# A minibinder for a Spiruromorpha WD repeat protein

A phenylalanine on a strand near the start of the target chain lay at the center of this site, with greasy side chains around it and charged ones at the rim. The target was a WD_REPEATS_REGION domain-containing protein from Spiruromorpha, possibly one domain of the full protein, and the binder had 63 residues. Every structure and change in binding described here came from computer prediction, and none was measured at the bench.

Target sequence: MPFIFLGTYRPLLKCFDVSDLSLKFSRGLDADVVKMAVLSEDYSKFVLLEEERYVEVHVAYGRYFRMRIPKFGHDMAFCHEVSDLYIVGNGSEIFRLNLEEGKFLAPLMTSSSSLTCCEFNRDHHLFICGTNDGRIEAWDHRDADRCAILDCAIRFQTNNR

Starting binder: SDEDDEEEDEEDEFELLVPLAASLAKAVKAAGPALKKAELDVELPRKKPSRPPLKVKAFIFAN

This is the structural model for those sequences.
């Protein structure tokens, strides 16, 4: 079921059901929303990145907890298998926050000064992030090992043989 | 601080947000199953031209 979340700079967050345009909820926030990641298939659980510095977890009944992250964040992705939230931002670190314990794991260290975006590929057990220098890093999140660095400007460079 | 102005802003914002949600929903349906998620920044003009436009950060999660 698709949902639309609208963040205003009062700050508020409103959620609309696409199928009938009904307002599912309206919640006041402590800061402006920059990014959002969904934690459940019914979209009742989600995490917000507020002012690039706070992650705030929401459940059906409202805010569950809020935590300041070590550096400015640009994007987030959630690993459902172990309940780890991966956060990338203006440093070379990939921060990993376990949402069940509310604690940071050891960060993963990339080869770039900052990261722009990220996503999980669940089918292949990969965490993928974009770098500020135009590359893509792929990490096997199970082993915390970097699998590849790809140059986004030359998508077939490895296949030129 | 004027609560009447704040309440009127809330109603004014809702009147702008519902049509935005409808337009986005229509776009989501037109895009079909290939759309998984989207994010955009939108500015909506207010009914009272003396008011600054309403800034909205929209997140769309499909499927």
């Amino acid at each position: 079921m698709p949902f639309i979340f609208l963040g205003t700079y009062r700050p508020l967050l409103k959620c609309f059901d696409v199928s009938d345009l009904s307002l599912k909820f309206s919640r006041g926030l402590d800061a402006d929303v920059v990014k959002m990641a969904v934690l459940s298939e019914d979209y009742s659980k989600f995490v917000l990145l507020e002012e690039e510095r706070y992650v705030e977890v929401h459940v059906a009944y409202g805010r569950y907890f809020r935590m300041r992250i070590p550096k400015f964040g640009h994007d987030m992705a959630f690993c459902h298998e172990v309940s780890d939230l991966y956060i990338v931002g203006n440093g070379s670190e990939i921060f990993r926050l376990n949402l069940e314990e509310g604690k940071f794991l050891a960060p993963l260290m990339t080869s770039s000064s900052s990261l722009t975006c990220c996503e999980f590929n669940r089918d292949h057990h990969l965490f993928i992030c974009g770098t500020n220098d135009g590359r893509i890093e792929a990490w096997d999140h199970r082993d915390a090992d970097r699998c590849a660095i790809l140059d986004c400007a030359i998508r077939f460079q490895t296949n030129n043989r | 601080s004027d609560e009447d102005d704040e309440e009127e802003d809330e109603e004014d914002e809702f009147e702008l947000l519902v049509p935005l949600a409808a337009s986005l929903a229509k776009a989501v349906k037109a895009a079909g199953p290939a759309l998984k998620k989207a994010e955009l920044d939108v500015e909506l003009p207010r009914k009272k031209p003396s008011r600054p436009p309403l800034k909205v950060k929209a997140f769309i999660f499909a499927n």

The binder's second strand paired with the target strand running from Phe3 to Gly7, which included that central Phe5. Its helix lay across the target's Ile4, Leu6, Phe16 and Val18. Each mutant was made from the template, meaning the best design up to that point, and compared with it. All substitutions were in the binder.

## The paired strand and its neighbors

Lys55Arg altered a second-strand residue that rested against the target's Tyr9. Computed binding held steady, and the template was unchanged. Arginine made the same contact, presumably because either long, positive side chain could lie along the ring.

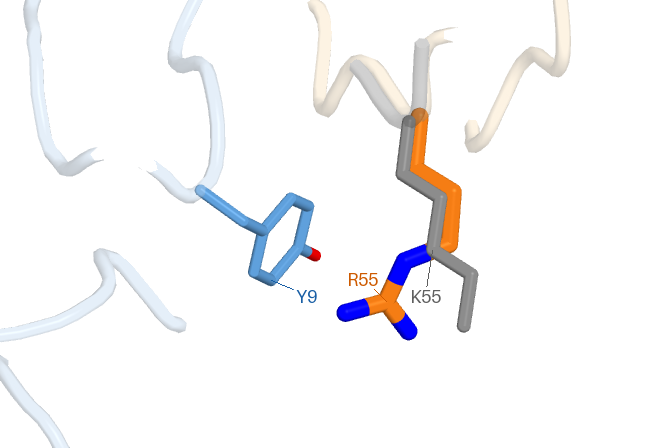
Lys55Arg beside target Tyr9, with the old side chain in gray, the new one in orange and the target in blue. Throughout, dashed lines are the polar contacts of just the one model drawn; the text follows the consensus of the predictions, so the two can differ.

Ala21Trp/Phe59Ala changed both helix and strand. Ala21 had faced the target's Phe16, while Phe59 had formed a backbone hydrogen bond with target Phe5 and set its ring among Phe5, Val33, Lys35 and Met36. Computed binding went down sharply, and the binder could not be placed reliably. Crowding under the helix, loss of the ring, or both could have been responsible.

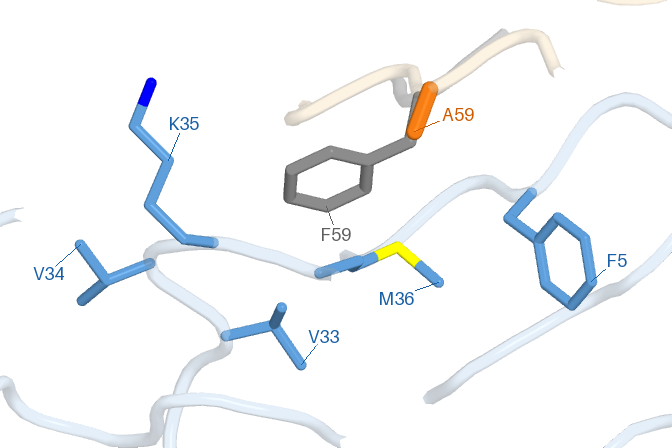
Phe59Ala with target Phe5, Val33, Val34, Lys35 and Met36.

Phe59Met/Phe61Leu replaced both rings on the strand. Like Phe59, Phe61 had lain on the target's Phe5 and Met36; it also reached Val38 and Tyr43 and paired its backbone with Phe3. The mutant was expected to be a much weaker binder and had no dependable docked structure. Both replacements were hydrophobic, which suggested that at least one position needed the size or flatness of a ring.

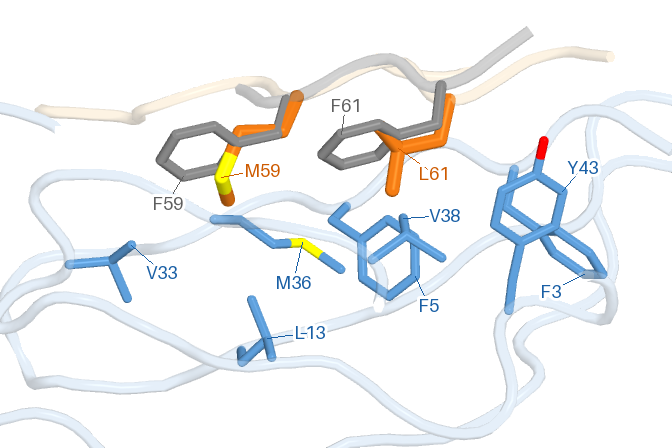
Phe59Met/Phe61Leu amid target Phe3, Phe5, Val33, Met36, Val38 and Tyr43.

In Lys57Asn/Ile60Phe, the old lysine had hydrogen-bonded to the backbones of target Gly7 and Val34, and the isoleucine had touched target Ile4. The pair was computed to be unfavorable. Asn57 kept the Gly7 bond but reached Val33 in place of Val34, Phe60 added the target's Pro2 and Val18, and binder Asp9 gained a salt bridge to target Arg10. These contacts did not account for the decline.

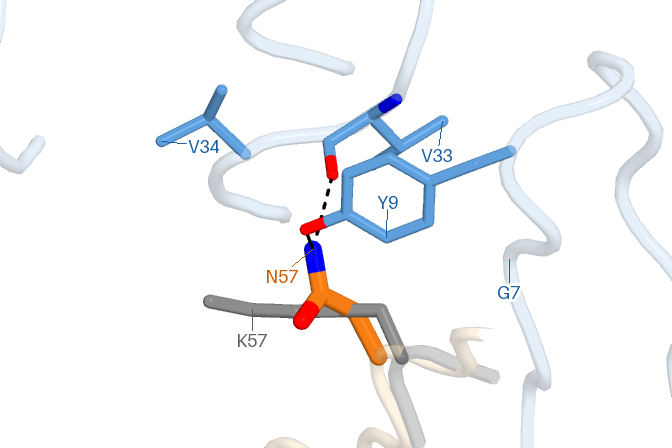
Lys57Asn near target Gly7, Tyr9, Val33 and Val34.

## The helix face and the first strand

Ala21Met lengthened the small helix residue opposite the target's Phe16. Computed binding went down. Methionine still touched Phe16, but binder Val18, Leu20 and Ala25 lost their respective contacts with target Phe16, Leu6 and Val18. The longer side chain probably propped the helix away from the surface.

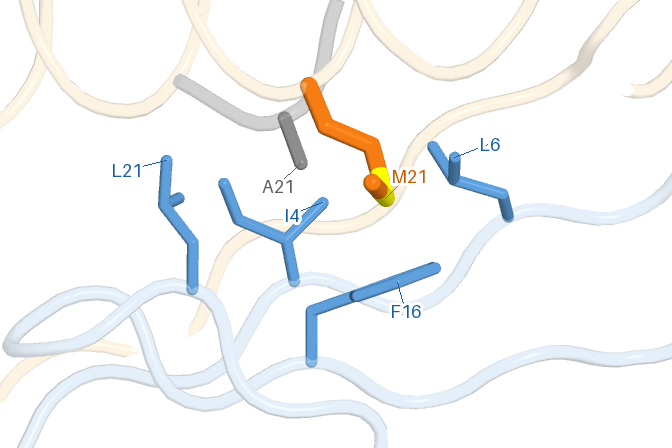
Ala21Met with target Ile4, Leu6, Phe16 and Leu21.

Ala25Val/Glu39Arg involved a helix alanine that sat on target Val18 and a first-strand glutamate that formed a salt bridge with target Lys35. This combination was computed to be highly unfavorable, leaving the binder's position uncertain. Arginine would have put a positive charge beside Lys35, and valine a branched side chain into a close contact, but their effects could not be separated.

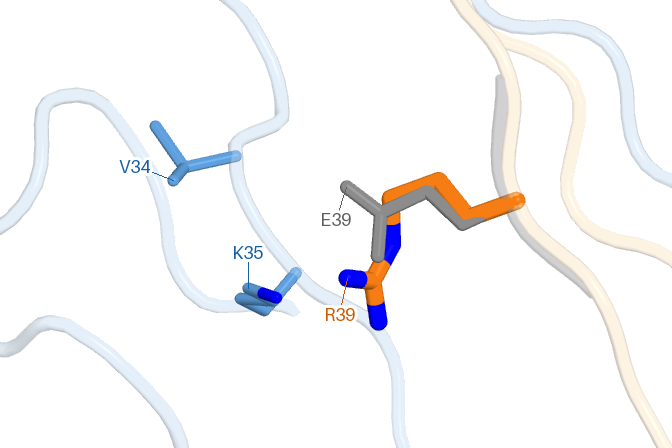
Glu39Arg beside target Val34 and Lys35.

## The second strand and the C terminus

Lys55Ala/Phe59Lys removed the chain lying along target Tyr9 and the ring lodged between target Phe5 and Met36. Computed binding fell steeply, and no trustworthy complex emerged. A lysine in that greasy patch, close to the target's own Lys35, was a plausible cause, although the shortening at position 55 may have contributed.

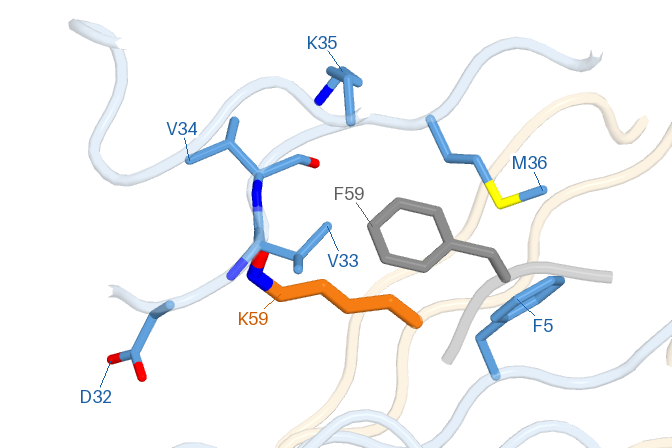
Phe59Lys among target Phe5, Asp32, Val33, Val34, Lys35 and Met36.

Lys55Leu/Val56Asn changed neighbors that had touched the target's Tyr9 and Leu6, respectively. The result was expected to be a weaker binder, again without a reliable placement. Asparagine is polar and less suited to a strand than valine, so it may have fitted poorly against Leu6, but the leucine could not be ruled out.

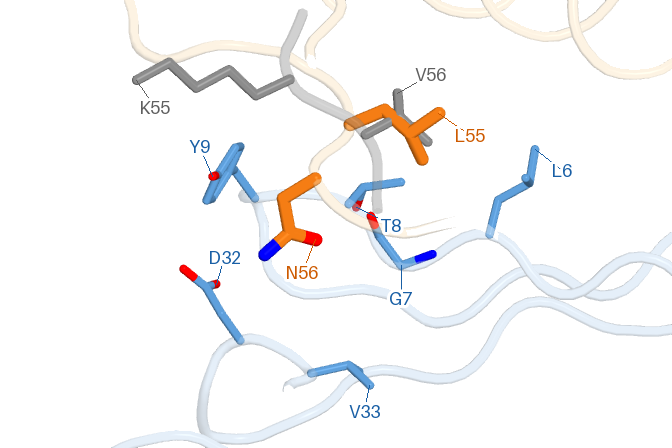
Lys55Leu/Val56Asn with target Leu6, Gly7, Thr8, Tyr9, Asp32 and Val33.

Lys55Arg/Asn63Leu combined the arginine at target Tyr9 with a change to the binder's last residue, which had only grazed target Pro2 and Tyr43. Computed binding went up, and this mutant became the template. Arg55 stayed on Tyr9, while Leu63 formed a backbone hydrogen bond with target Met1 and leaned on Val38 and Glu41. Binder Ile60 and Phe61 let go of target Ile4 and Tyr43, respectively. Since Lys55Arg alone had been neutral, the leucine was the likelier source of the gain, perhaps by securing the end of the strand pairing.

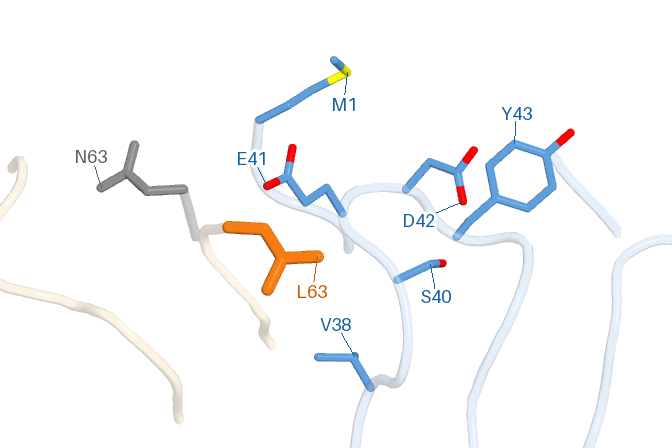
Asn63Leu near target Met1, Val38, Ser40, Glu41, Asp42 and Tyr43.

## The acidic end and outer face of the helix

Phe14Asp/Leu40Ala replaced a helix residue that just brushed target Leu23 and a first-strand residue with no lasting target contact. The pair was computed to be favorable, and both substitutions were carried forward. Asp14 formed a salt bridge with the target's Lys14, while Ala40 remained out of contact. Trading a little-used ring for a complementary charge offered a reasonable explanation, though neither substitution was tested alone.

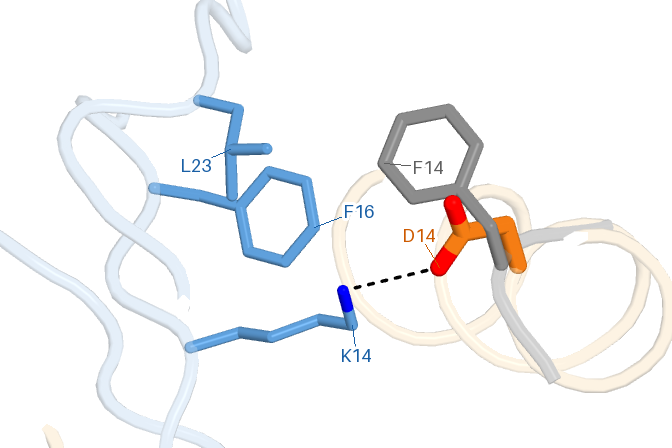
Phe14Asp with target Lys14, Phe16 and Leu23.

Pro19Glu changed a helix position that made no consistent contact with the target. The mutant was expected to be a stronger binder and took over as the template. Glu19 did not engage the target either, but binder Glu10 gained a salt bridge to target Arg10. Proline cannot donate a backbone hydrogen bond, so its removal may have steadied the helix and helped align the acidic end.

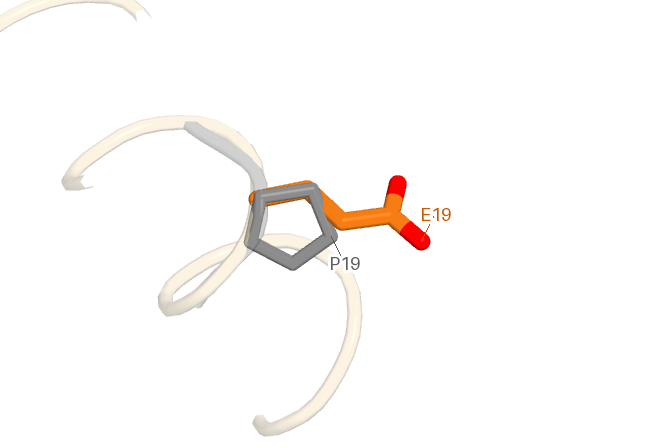
Pro19Glu, with no target residue close enough to be drawn.

Glu11Ala/Ala27Phe altered two more helix residues that stood clear of the target. Computed binding was essentially unchanged, so the template stayed. Neither new side chain engaged the target, which probably explained the tolerance, and an added salt bridge from binder Asp14 to target Arg10 brought no evident benefit.

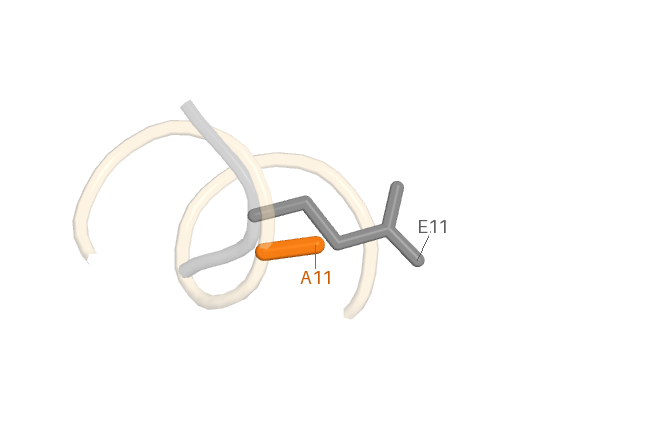
Glu11Ala, with no target residue near enough to appear.

## Position 57 and the connecting loop

Lys57Arg kept the charge of the residue bonded to the backbones of target Gly7 and Val34. It was computed to be neutral and was not retained. Arginine preserved those bonds and lay against Val34, but it also came close to the target's positive Lys35. The extra contact and the repulsion may have cancelled.

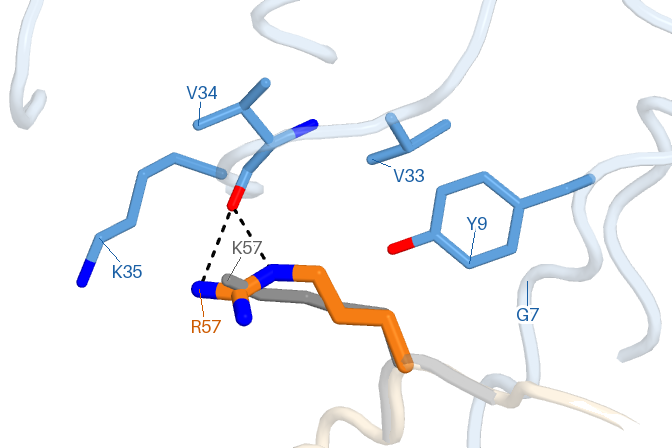
Lys57Arg with target Gly7, Tyr9, Val33, Val34 and Lys35.

Arg46Met lay in the loop between the binder's strands, where arginine had no stable target partner. Computed binding stayed about level, and the template was kept. Methionine found no partner either. Target Arg10 exchanged its salt bridge with binder Glu10 for one with Asp14, suggesting that these acids could stand in for each other.

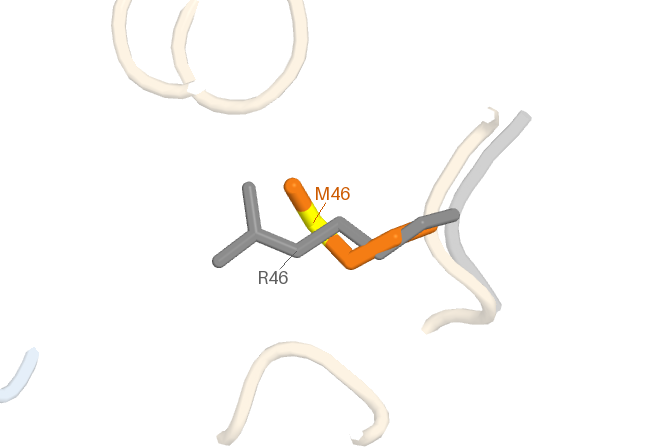
Arg46Met, with no target residue within drawing range.

Arg46Met/Lys57Arg joined the free loop position with the one bonded to target Gly7 and Val34. This mutant was expected to bind about as well as the template and was also set aside, but it followed a separate test of the helix, so it is described below in its turn.

## The helix against Val18 and Phe16, with changes elsewhere

Ala25Ile enlarged the helix residue resting on target Val18. Computed binding dropped markedly. Isoleucine touched target Val18 and Leu21, and binder Phe61 regained target Tyr43. However, binder Val28 lost contacts it had by then made with target Pro2 and Val18, and Lys29 also parted from Val18. The extra bulk seemed to lever the next helical turn off the target.

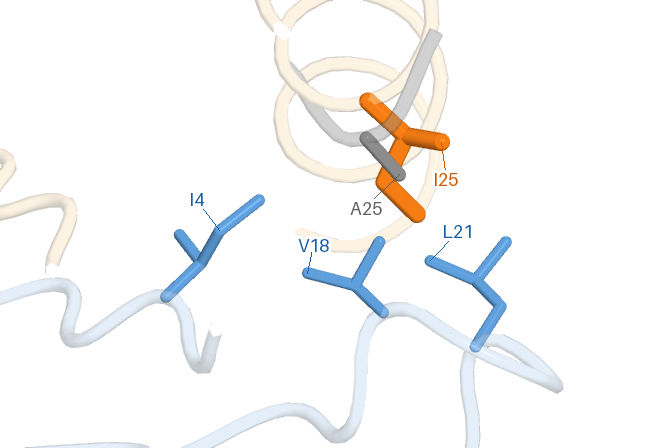
Ala25Ile with target Ile4, Val18 and Leu21.

In Arg46Met/Lys57Arg, the old loop arginine had been free of the target and the old lysine had bonded to target Gly7 and Val34. Computed binding showed no real change, and the template stood. Arg57 kept those bonds while approaching target Lys35, Met46 stayed out of contact, and target Arg10 again traded binder Glu10 for Asp14. Two neutral substitutions thus remained neutral together.

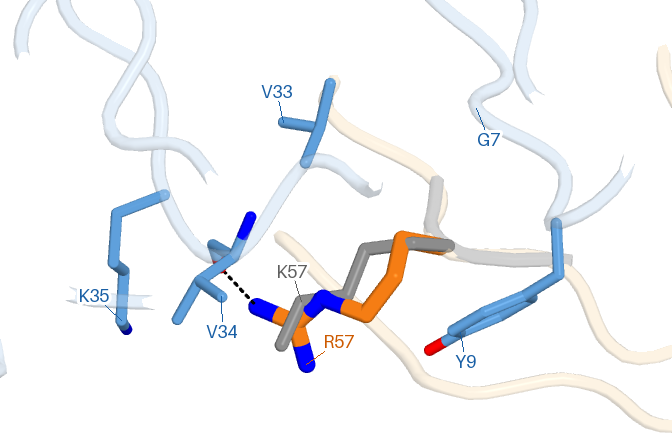
Lys57Arg in the double mutant, near target Gly7, Tyr9, Val33, Val34 and Lys35.

Ala25Met/Arg55Trp put larger side chains where the binder met target Val18 and Tyr9. The mutant was expected to be a far weaker binder. Met25 reached target Val18 and Leu21, and Trp55 lay on Tyr9. Binder Lys57 and Phe61 picked up target Val34 and Tyr43, but Val28 and Lys29 left target Val18, and Leu63 lost its bond to target Met1. The resemblance to Ala25Ile pointed to crowding at position 25, without clearing the tryptophan.

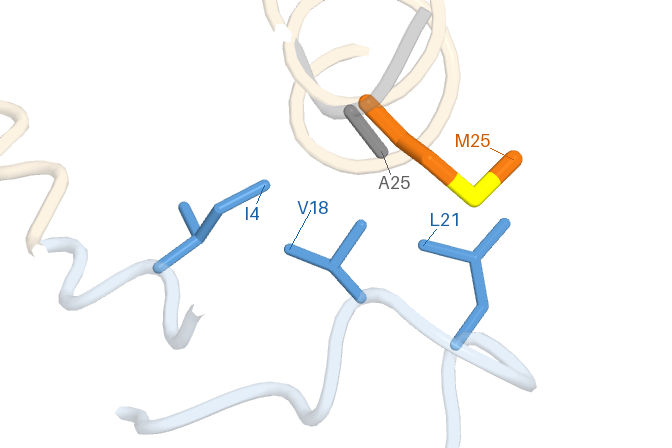
Ala25Met beside target Ile4, Val18 and Leu21.

Ala25Lys/Leu63Tyr changed the same alanine along with the terminal leucine, which in this template paired with target Met1 and touched Glu41 and Asp42. The substitutions were computed to be strongly unfavorable. Lys25 hydrogen-bonded to the backbones of target Val18 and Ser19 and touched Leu21, yet binder Val28 and Lys29 again came away from the target. Tyr63 retained only Met1, while Lys57 and Phe61 made the same gains as in the previous mutant. Either a lifted helix or a loosened C terminus could have outweighed the new contacts.

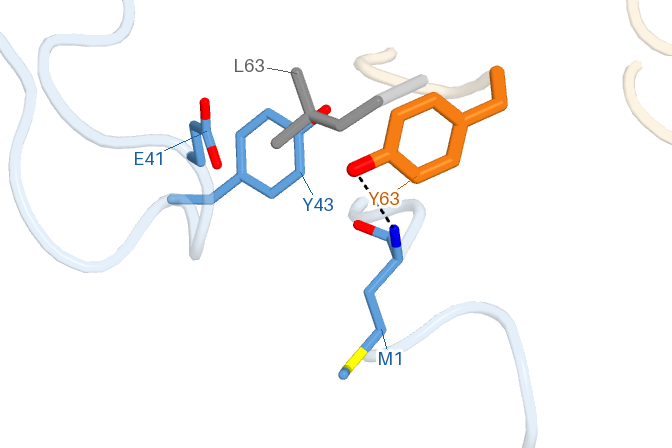
Leu63Tyr with target Met1, Glu41 and Tyr43, shown with the old binder laid onto the new pose.

Ala21Gly/Ala58Gly removed the methyl group facing target Phe16 and a second-strand methyl that lightly touched target Phe5 and Leu6. Computed binding went down by a wide margin, and the docking became unreliable. Glycine tends to loosen both helices and strands, so the loss may have reflected the binder's fold as well as the missing contacts.

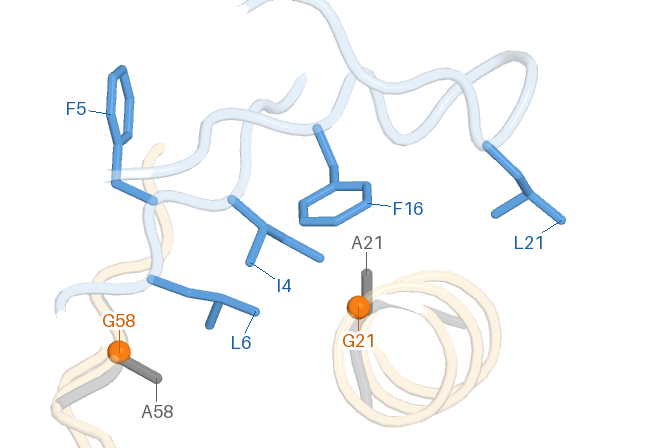
Ala21Gly/Ala58Gly with target Ile4, Phe5, Leu6, Phe16 and Leu21.

## The whole interface

The best design was the template that emerged from Pro19Glu, carrying Phe14Asp/Pro19Glu/Leu40Ala/Lys55Arg/Asn63Leu. It was expected to be a much stronger binder than the starting design, and its interface was predicted with confidence.

Final binder: SDEDDEEEDEEDEDELLVELAASLAKAVKAAGPALKKAEADVELPRKKPSRPPLRVKAFIFAL

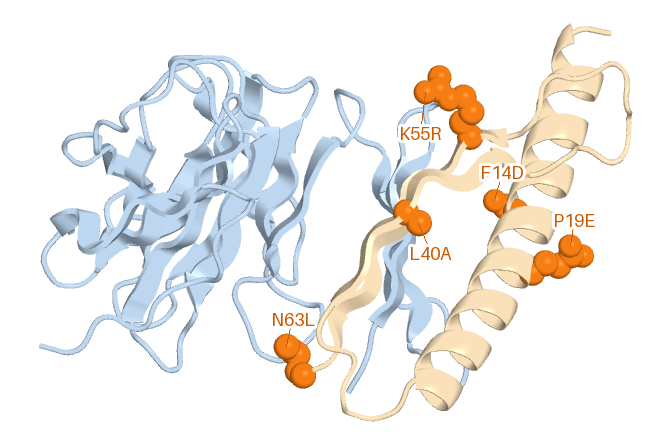
The final complex, with the target in pale blue, the binder in pale orange and side chains that differ from the start as orange spheres.

The predictions favored a binder strand paired with the target from Met1 to Gly7, with phenylalanines at binder positions 59 and 61 covering target Phe5 and Met36. Every mutant that lost Phe59 fared badly, though each carried another substitution. The preferred strand also had valine at 56 against target Leu6, lysine or arginine at 55 and 57, and leucine at 63.

On the helix, the predictions favored hydrophobic Leu17, Val18, Leu20, Leu24 and Val28 against the target's greasy surface, with alanines at 21 and 25 allowing a close approach to target Phe16 and Val18. At the rim, they favored acids at binder positions 10, 13, 14 and 39, facing target Arg10, Lys14 and Lys35. Binder positions 11, 27 and 46 tolerated the changes tried. The features to avoid were bulk at 21 or 25, proline at 19 and, less certainly, glycines at 21 and 58 or a positive charge at 39 or 59.